# Designing an antibody Fv against a Streptomyces acyl carrier protein

An arginine on the C-terminal helix is the landmark of this site on a Streptomyces acyl carrier protein. The starting Fv surrounded it with aromatic, aliphatic and polar side chains.

Target: MIVGLIQDRIPGISAERPLSGETDLWDSGMDSLSSVSVIVAVEEEYDVEFPDELLTREVFSSAAAIAAAVRTLL

Starting Fv: VH: EVQLQQSGPELVKPGASVKISCKASGYTFTNYIMHWVKQSHGKSLEWVGYTMSDENFTGYNQKFKSKATLTLDNSSRTAYMELRSLTSEDSAVYYCVRTDYTRGTYKPIYWGQGTTLTVSS VL: DIKMTQSPSSMYASLGERVTITCKASQGILGFLSWFQQKPGKSPKTLIYRASNLLDGVPSRFSGSGSGQDYSLTISSLEYEDMGIYYCLQSLSTPDTFGAGTKLELK

The predicted pose of the binder on its target:
């Protein structure tokens, strides 16, 4: 589950502020280091490799946006 | 092997709605994407949209966003496409297409048998 | 939307002949292209995904190749059961879009 993969990797997300599909990840404290952690976790879970064209701020803005990109790669 | 069984043919009047079902049987992975495809009168194919089973993420071809509603019932292994405000332009064969995914590169893809919709005044 | 231009629209071929069908995308699609076969009165059957990966149960005489905008499906030695219509589909950019099809008939 994409939400579960992100929950532990973003500083501003916690049990007190749980992640939804539409939660903006950059506004929640994702940065360049945590975004790489999220990318690797998603690639490993779904056994996909994001092309450079999909490694964008917009694709990684929310769990729903990441899910849309994963659908493309599956 | 997974098989997709779609609901039977529909003959409906303009302005009505119809709900087409697509049920998976046999061994299935729990993680999948269900797509819907429209085939108009033995020719052009158009992608309608998808539902991803994980968290029910749904995406639409904008052309169909006001026409179709895609839903998924994981407990019954059934996907649904509701088409509303039907016109003769909606007459087509509609397919569900399921992509199962797991860890690894294996990606089984299954097509339903199709549901013929005829909208006739 | 990405336009898929498929050619030829139809062709005749003899048993044992090598057959090649092409699809050209209006922009690069990074190999996110699938090939389907549809026989008369039947639902489509996926043959190849990600440009070159054969699905299980698809005969090895089928192969796919290409990159960028240009993709092809090859049948190395045509068999009677290969008659039908072949479609390509790009899945990189929403909405997913299909080619118009290539009808393959026995000569």
């Amino acid at each position: 589950m994409i939400v579960g993969l992100i929950q532990d990797r973003i500083p501003g997300i916690s049990a007190e502020r749980p992640l939804s599909g539409e939660t903006d990840l950059w506004d929640s404290g994702m940065d360049s280091l945590s975004s790489v952690s999220v990318i690797v976790a998603v690639e490993e879970e779904y056994d996909v490799e994001f092309p450079d064209e999909l490694l964008t701020r917009e694709v990684f803005s929310s769990a729903a946006a990441i899910a849309a990109a994963v659908r493309t790669l599956l | 092997e997974v098989q997709l069984q779609q609901s039977g043919p529909e003959l409906v009047k303009p302005g009505a709605s119809v709900k087409i079902s697509c049920k998976a049987s046999g061994y299935t992975f729990t993680n999948y994407i269900m797509h819907w495809v429209k085939q108009s009168h033995g020719k052009s194919l158009e992608w309608v949209g998808y539902t991803m089973s994980d968290e029910n993420f749904t995406g639409y071809n904008q052309k169909f966003k006001s026409k179709a509603t895609l839903t998924l019932d994981n407990s019954s292994r059934t996907a649904y496409m509701e088409l509303r405000s039907l016109t003769s332009e909606d007459s087509a064969v509609y397919y569900c297409v399921r992509t199962d995914y797991t860890r690894g590169t294996y990606k089984p893809i299954y097509w339903g048998q199709g549901t013929t919709l005829t909208v006739s005044s | 939307d990405i336009k898929m231009t498929q050619s030829p629209s139809s062709m005749y071929a003899s048993l044992g002949e090598r057959v090649t069908i092409t699809c050209k995308a209006s922009q690069g699609i990074l190999g996110f292209l699938s090939w389907f076969q549809q026989k008369p009165g039947k639902s489509p059957k996926t043959l190849i995904y990600r440009a070159s990966n054969l699905l299980d149960g698809v005969p090895s005489r089928f192969s796919g190749s290409g990159s960028g905008q240009d993709y092809s499906l090859t049948i190395s030695s045509l068999e009677y059961e290969d008659m039908g219509i072949y479609y390509c589909l790009q899945s990189l950019s929403t909405p997913d879009t299909f080619g118009a099809g290539t009808k393959l008939e026995l000569k």

All structures were generated by modelling and scored to predict binding, so nothing here was measured. Numbering is sequential along each chain; antibody residues are marked VH or VL, and unmarked residues are the target's. Each variant was built on and compared with the reference, the best design so far.

## Arg71 and CDR-H2

VL Thr94Lys sent computed binding down. The threonine had hydrogen-bonded to Arg71, and the variant could not be placed reliably. Lysine probably sacrificed that bond while bringing two positive charges together.

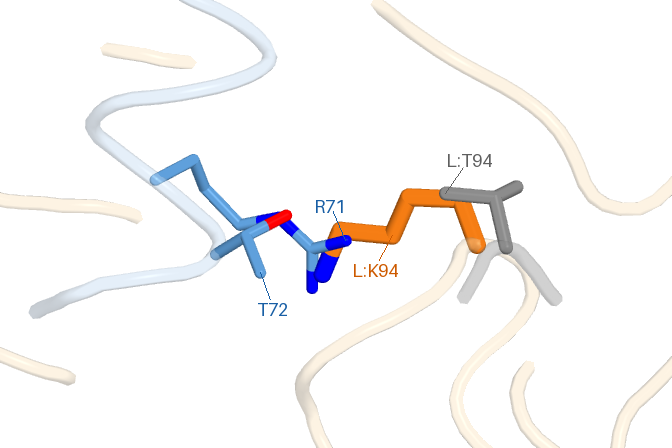
VL Thr94Lys overlaid on the reference pose near Arg71 and Thr72, with the old side chain gray, the new orange and the target blue. Here and below, any dashes link polar atoms that lie close in one sampled model; the text counts only contacts that most of the models share.

VH Glu55Asp with VH Phe57Leu left the prediction about level and was not kept. The shorter acid hydrogen-bonded to the backbone of Ile2 instead of Val3. Leucine gave up the ring's contacts with Gly21 and Ala64 but reached Ile2, and VH Tyr50 gained a bond to the Ala68 backbone. Gains and losses may have cancelled.

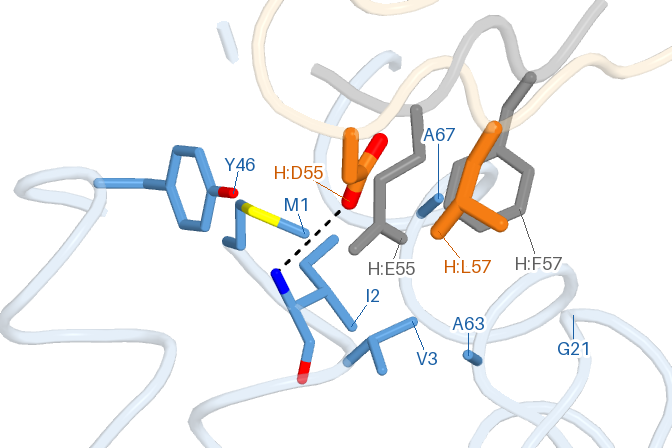
VH Glu55Asp and VH Phe57Leu with Ile2, Val3, Gly21, Ala63 and Ala67.

VH Met52Arg was a predicted loss. Methionine had rested against Tyr46, and no dependable pose emerged with arginine, whose charge may be costly to bury there.

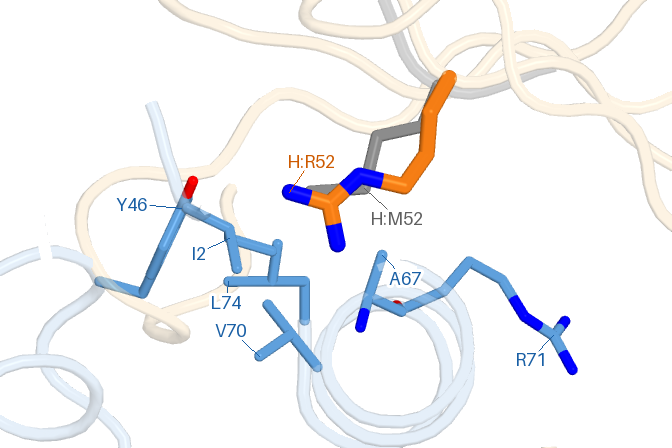
VH Met52Arg overlaid on the reference pose near Ile2, Tyr46 and Arg71.

## The acidic edge and Tyr46

VH Arg103Lys with VL Phe32Leu came out ahead in the prediction and became the reference. The arginine had only grazed Glu45 and Asp47, whereas lysine settled against Asp47, a suitable partner for its charge. The leucine touched Thr72 as well as Leu73. Neither change was tested alone, so their contributions could not be separated.

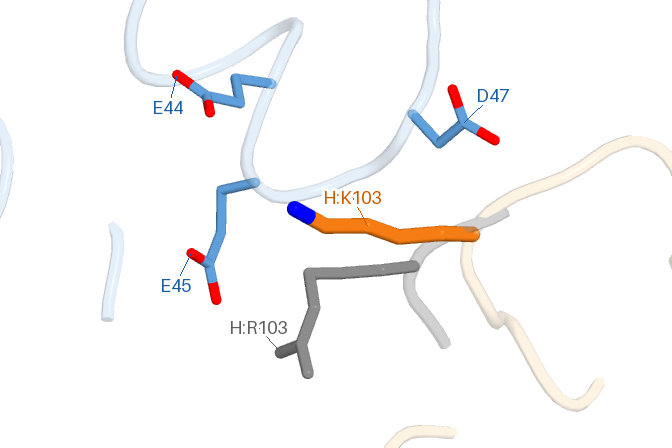
VH Arg103Lys beside Glu44, Glu45 and Asp47.

With VH Asp54Glu, computed binding hardly moved, and the reference stood. Glutamate preserved the hydrogen bond to Tyr46 and added one to the Met1 backbone, without evident benefit.

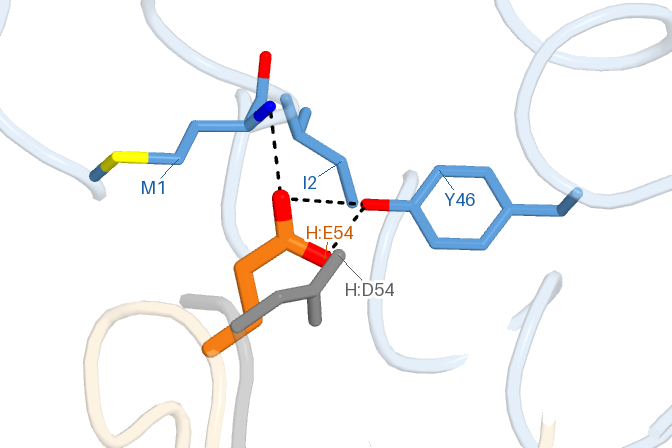
VH Asp54Glu beside Met1, Ile2 and Tyr46.

## The C-terminal helix and its flanks

Combining VH Ile33Phe with VL Leu32Phe made predicted affinity fall sharply. The isoleucine had lain against Arg71 and Leu74, and the leucine against Thr72 and Leu73. With both enlarged to rings, the model found no convincing arrangement.

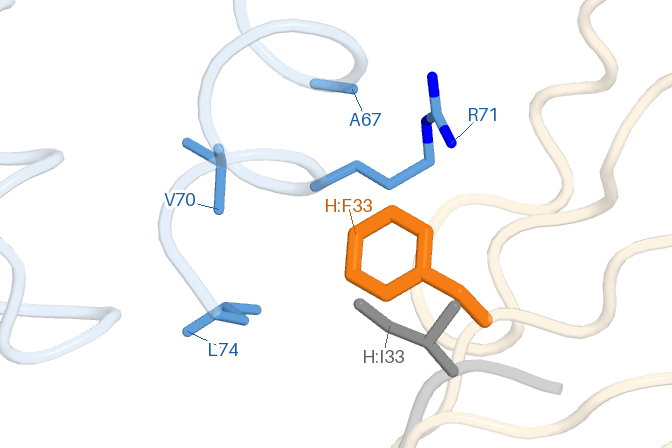
VH Ile33Phe among Ala67, Val70, Arg71 and Leu74.

VH Ile33Phe alone was also far inferior by the score, so this change was enough to do the damage. Its pose was again uncertain. In this background, the interface apparently could not accommodate a ring beside Arg71 and Leu74.

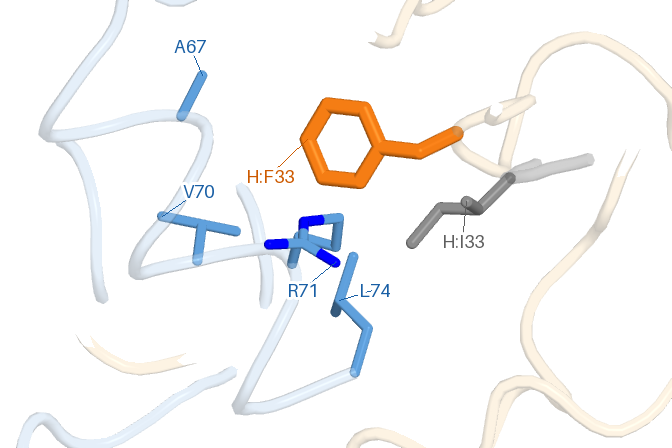
VH Ile33Phe with Ala67, Val70, Arg71 and Leu74 drawn.

VH Glu55Asp, VL Leu32Phe and VL Leu92Trp together produced a predicted gain and were carried forward. VL Leu92 had scarcely reached Leu54 and Thr72, but the broad tryptophan ring covered both, plus Pro51 and Glu53. The VH acid shifted its backbone hydrogen bonds from Met1 and Ile2 to Ile2 and Val3, while the restored phenylalanine kept leucine's partners. Tryptophan is a plausible contributor, though it was not isolated.

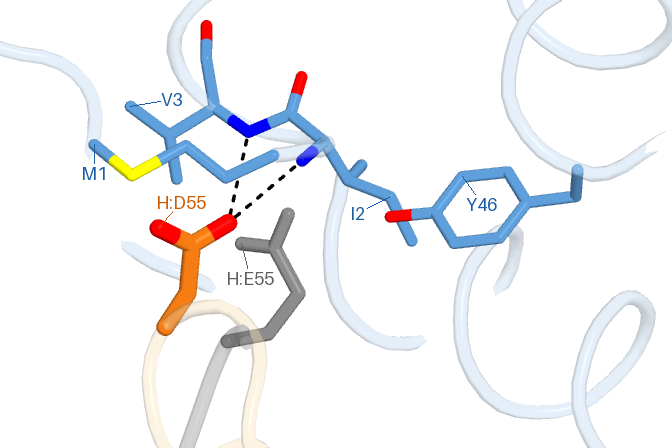
VH Glu55Asp beside Met1, Ile2, Val3 and Tyr46.

## Backbone contacts and the VL surface

Computed binding dropped steeply with VH Asp55Asn plus VH Gly104Tyr. No trustworthy pose was obtained. Asparagine removed a charge next to the target's N terminus, and tyrosine may have distorted CDR-H3 where the glycine backbone had bonded to Asp47.

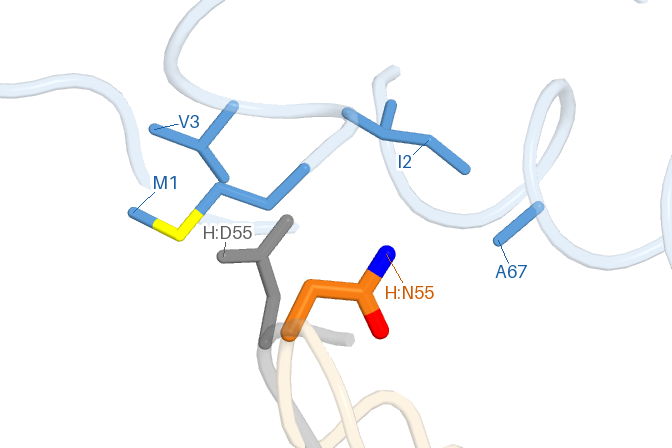
VH Asp55Asn overlaid on the reference pose near Met1, Ile2 and Val3.

VH Gly104Asn, VL Phe32Leu and VL Arg50Asn came out far behind in the prediction. The complex could not be modelled reliably. Leucine had been acceptable at VL 32 earlier, so suspicion falls more on losing the flexible glycine or the arginine's hydrogen bond to the Leu73 backbone.

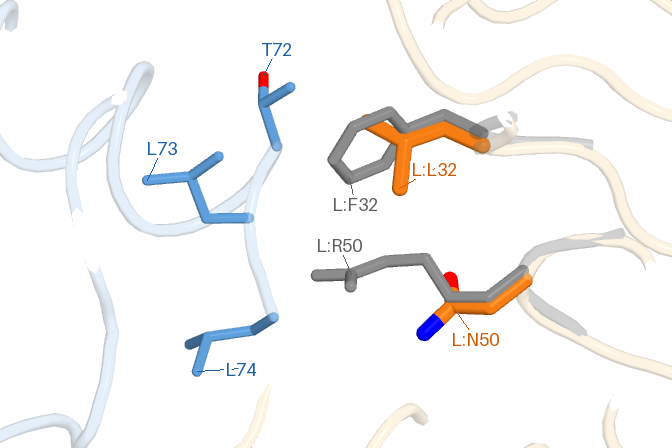
VL Phe32Leu and VL Arg50Asn overlaid on the reference pose near Thr72, Leu73 and Leu74.

VH His35Gly with VL Trp92Asn brought a large predicted loss. Glycine removed a side chain that had touched Arg71, and asparagine was probably too small to span the tryptophan's patch. The pose was unreliable, and either change could be responsible.

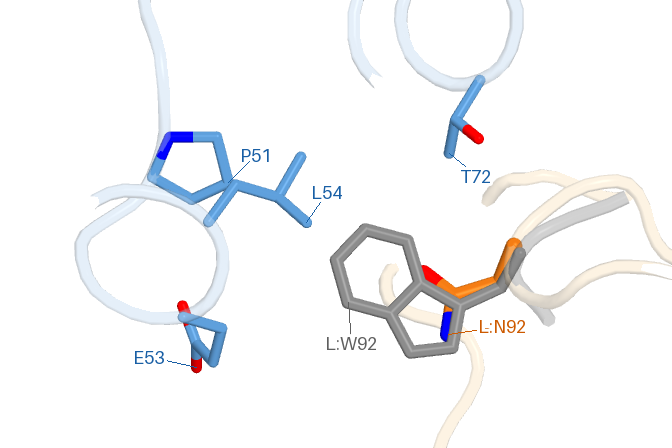
VL Trp92Asn overlaid on the reference pose near Pro51, Glu53, Leu54 and Thr72.

With VH Asp55Gly and VH Lys107Pro, computed binding went down a long way. The aspartate had hydrogen-bonded to the backbone of Ile2 and Val3, and the lysine had leaned on Leu74. Glycine has no side chain to make those bonds, and proline may have bent CDR-H3, though the modelled pose was too doubtful to confirm either explanation.

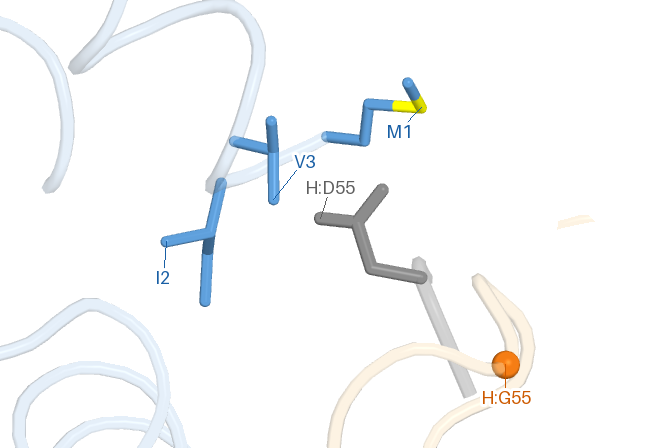
VH Asp55Gly overlaid on the reference pose near Met1, Ile2 and Val3.

For VL Phe32Pro with VL Arg50Leu, predicted affinity fell. Both new residues merely brushed the end of the helix, the bond to the Leu73 backbone disappeared, and VL Trp92 lost touch with Thr72. Proline offers little surface, and a leucine side chain cannot donate a hydrogen bond, which likely explains the result.

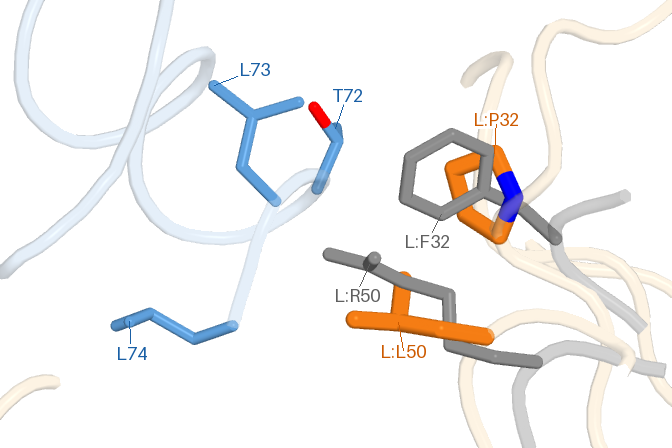
VL Phe32Pro and VL Arg50Leu beside Thr72, Leu73 and Leu74.

## CDR-H1 around Arg71

VH Ile33Phe, tried again on the current reference, was superior by the score and was kept. The ring retained isoleucine's contacts with Arg71 and Leu74 and reached the hydrophobic Val70. Nearby, VH Met52 picked up Ile2, while VH Asp54 stopped resting on Tyr46 and VH Phe57 left Val3. The same change had been a large predicted loss before VH Asp55, VL Phe32 and VL Trp92 arrived together. They may have shifted the fit enough to admit the ring, but the contacts do not show how.

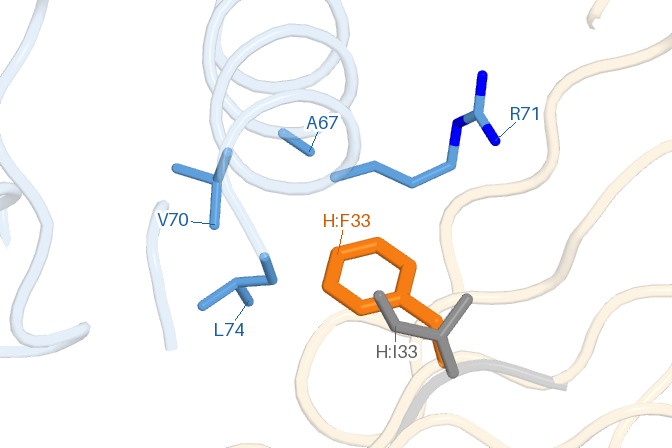
VH Ile33Phe next to Ala67, Val70, Arg71 and Leu74.

With VH His35Asp and VH Asp54Glu, predicted affinity rose, and both changes were retained. Where histidine had simply touched Arg71, aspartate formed a salt bridge, joining the one from VL Asp96. Glutamate kept the hydrogen bond to Tyr46 and added one to the Met1 backbone, but came close to the like-charged Glu45. Contacts with Val70 and Ala67 were lost, as was the bond from VH Gly104 to Asp47. Since VH Asp54Glu alone had been neutral in an earlier background, the salt bridge is the likelier, though unproven, source of the gain.

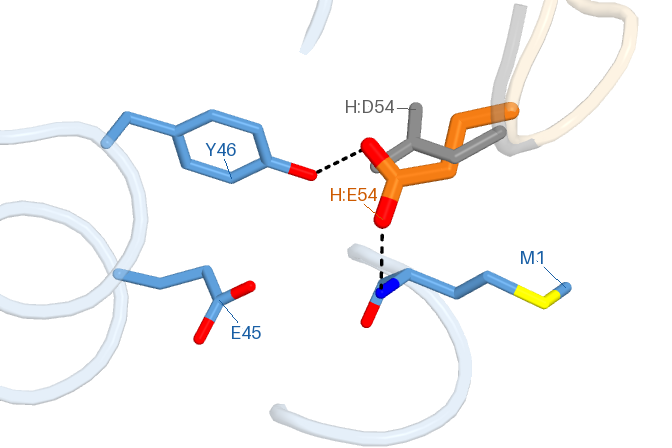
VH Asp54Glu beside Met1, Glu45 and Tyr46.

## The whole interface

That last variant was the best overall, far ahead of the starting Fv in the prediction and with a confidently modelled interface. It carried VH Ile33Phe, VH His35Asp, VH Asp54Glu, VH Glu55Asp, VH Arg103Lys and VL Leu92Trp.

Final Fv: VH: EVQLQQSGPELVKPGASVKISCKASGYTFTNYFMDWVKQSHGKSLEWVGYTMSEDNFTGYNQKFKSKATLTLDNSSRTAYMELRSLTSEDSAVYYCVRTDYTKGTYKPIYWGQGTTLTVSS VL: DIKMTQSPSSMYASLGERVTITCKASQGILGFLSWFQQKPGKSPKTLIYRASNLLDGVPSRFSGSGSGQDYSLTISSLEYEDMGIYYCLQSWSTPDTFGAGTKLELK

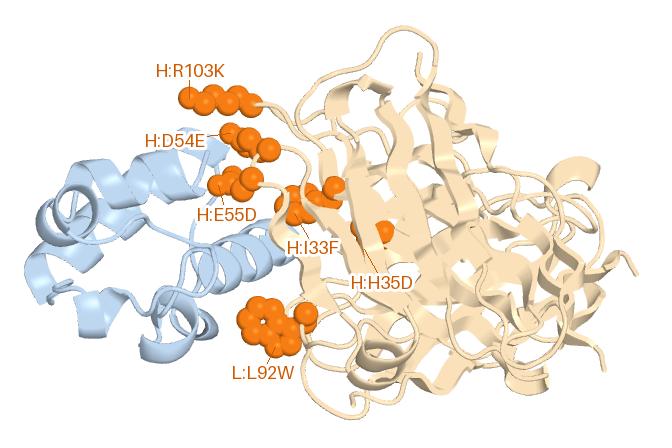
The final complex, with the target pale blue, the Fv pale orange and side chains that differ from the start as orange spheres.

The predictions favor enclosing Arg71 with acids at VH 35 and VL 96 and aromatic rings at VH 33, 47 and 50, although the ring at VH 33 helped only in one background. They also favor acids at VH 54 and 55 facing Tyr46 and the N-terminal backbone, hydrophobic side chains at VH 52 and 57, and lysine at VH 103 by the acidic edge. On the VL side, the preferred arrangement has a broad ring at 92 over Pro51 and Leu54, a sizeable hydrophobic residue at 32, and a hydrogen-bond donor at 50 for the Leu73 backbone.

They argue against positive charge at VL 94 or VH 52. Variants that removed the acid at VH 55, replaced VH Gly104 or VL Arg50, shrank VL Trp92 or put proline into a contact loop all scored worse too, though each of those changes came with others.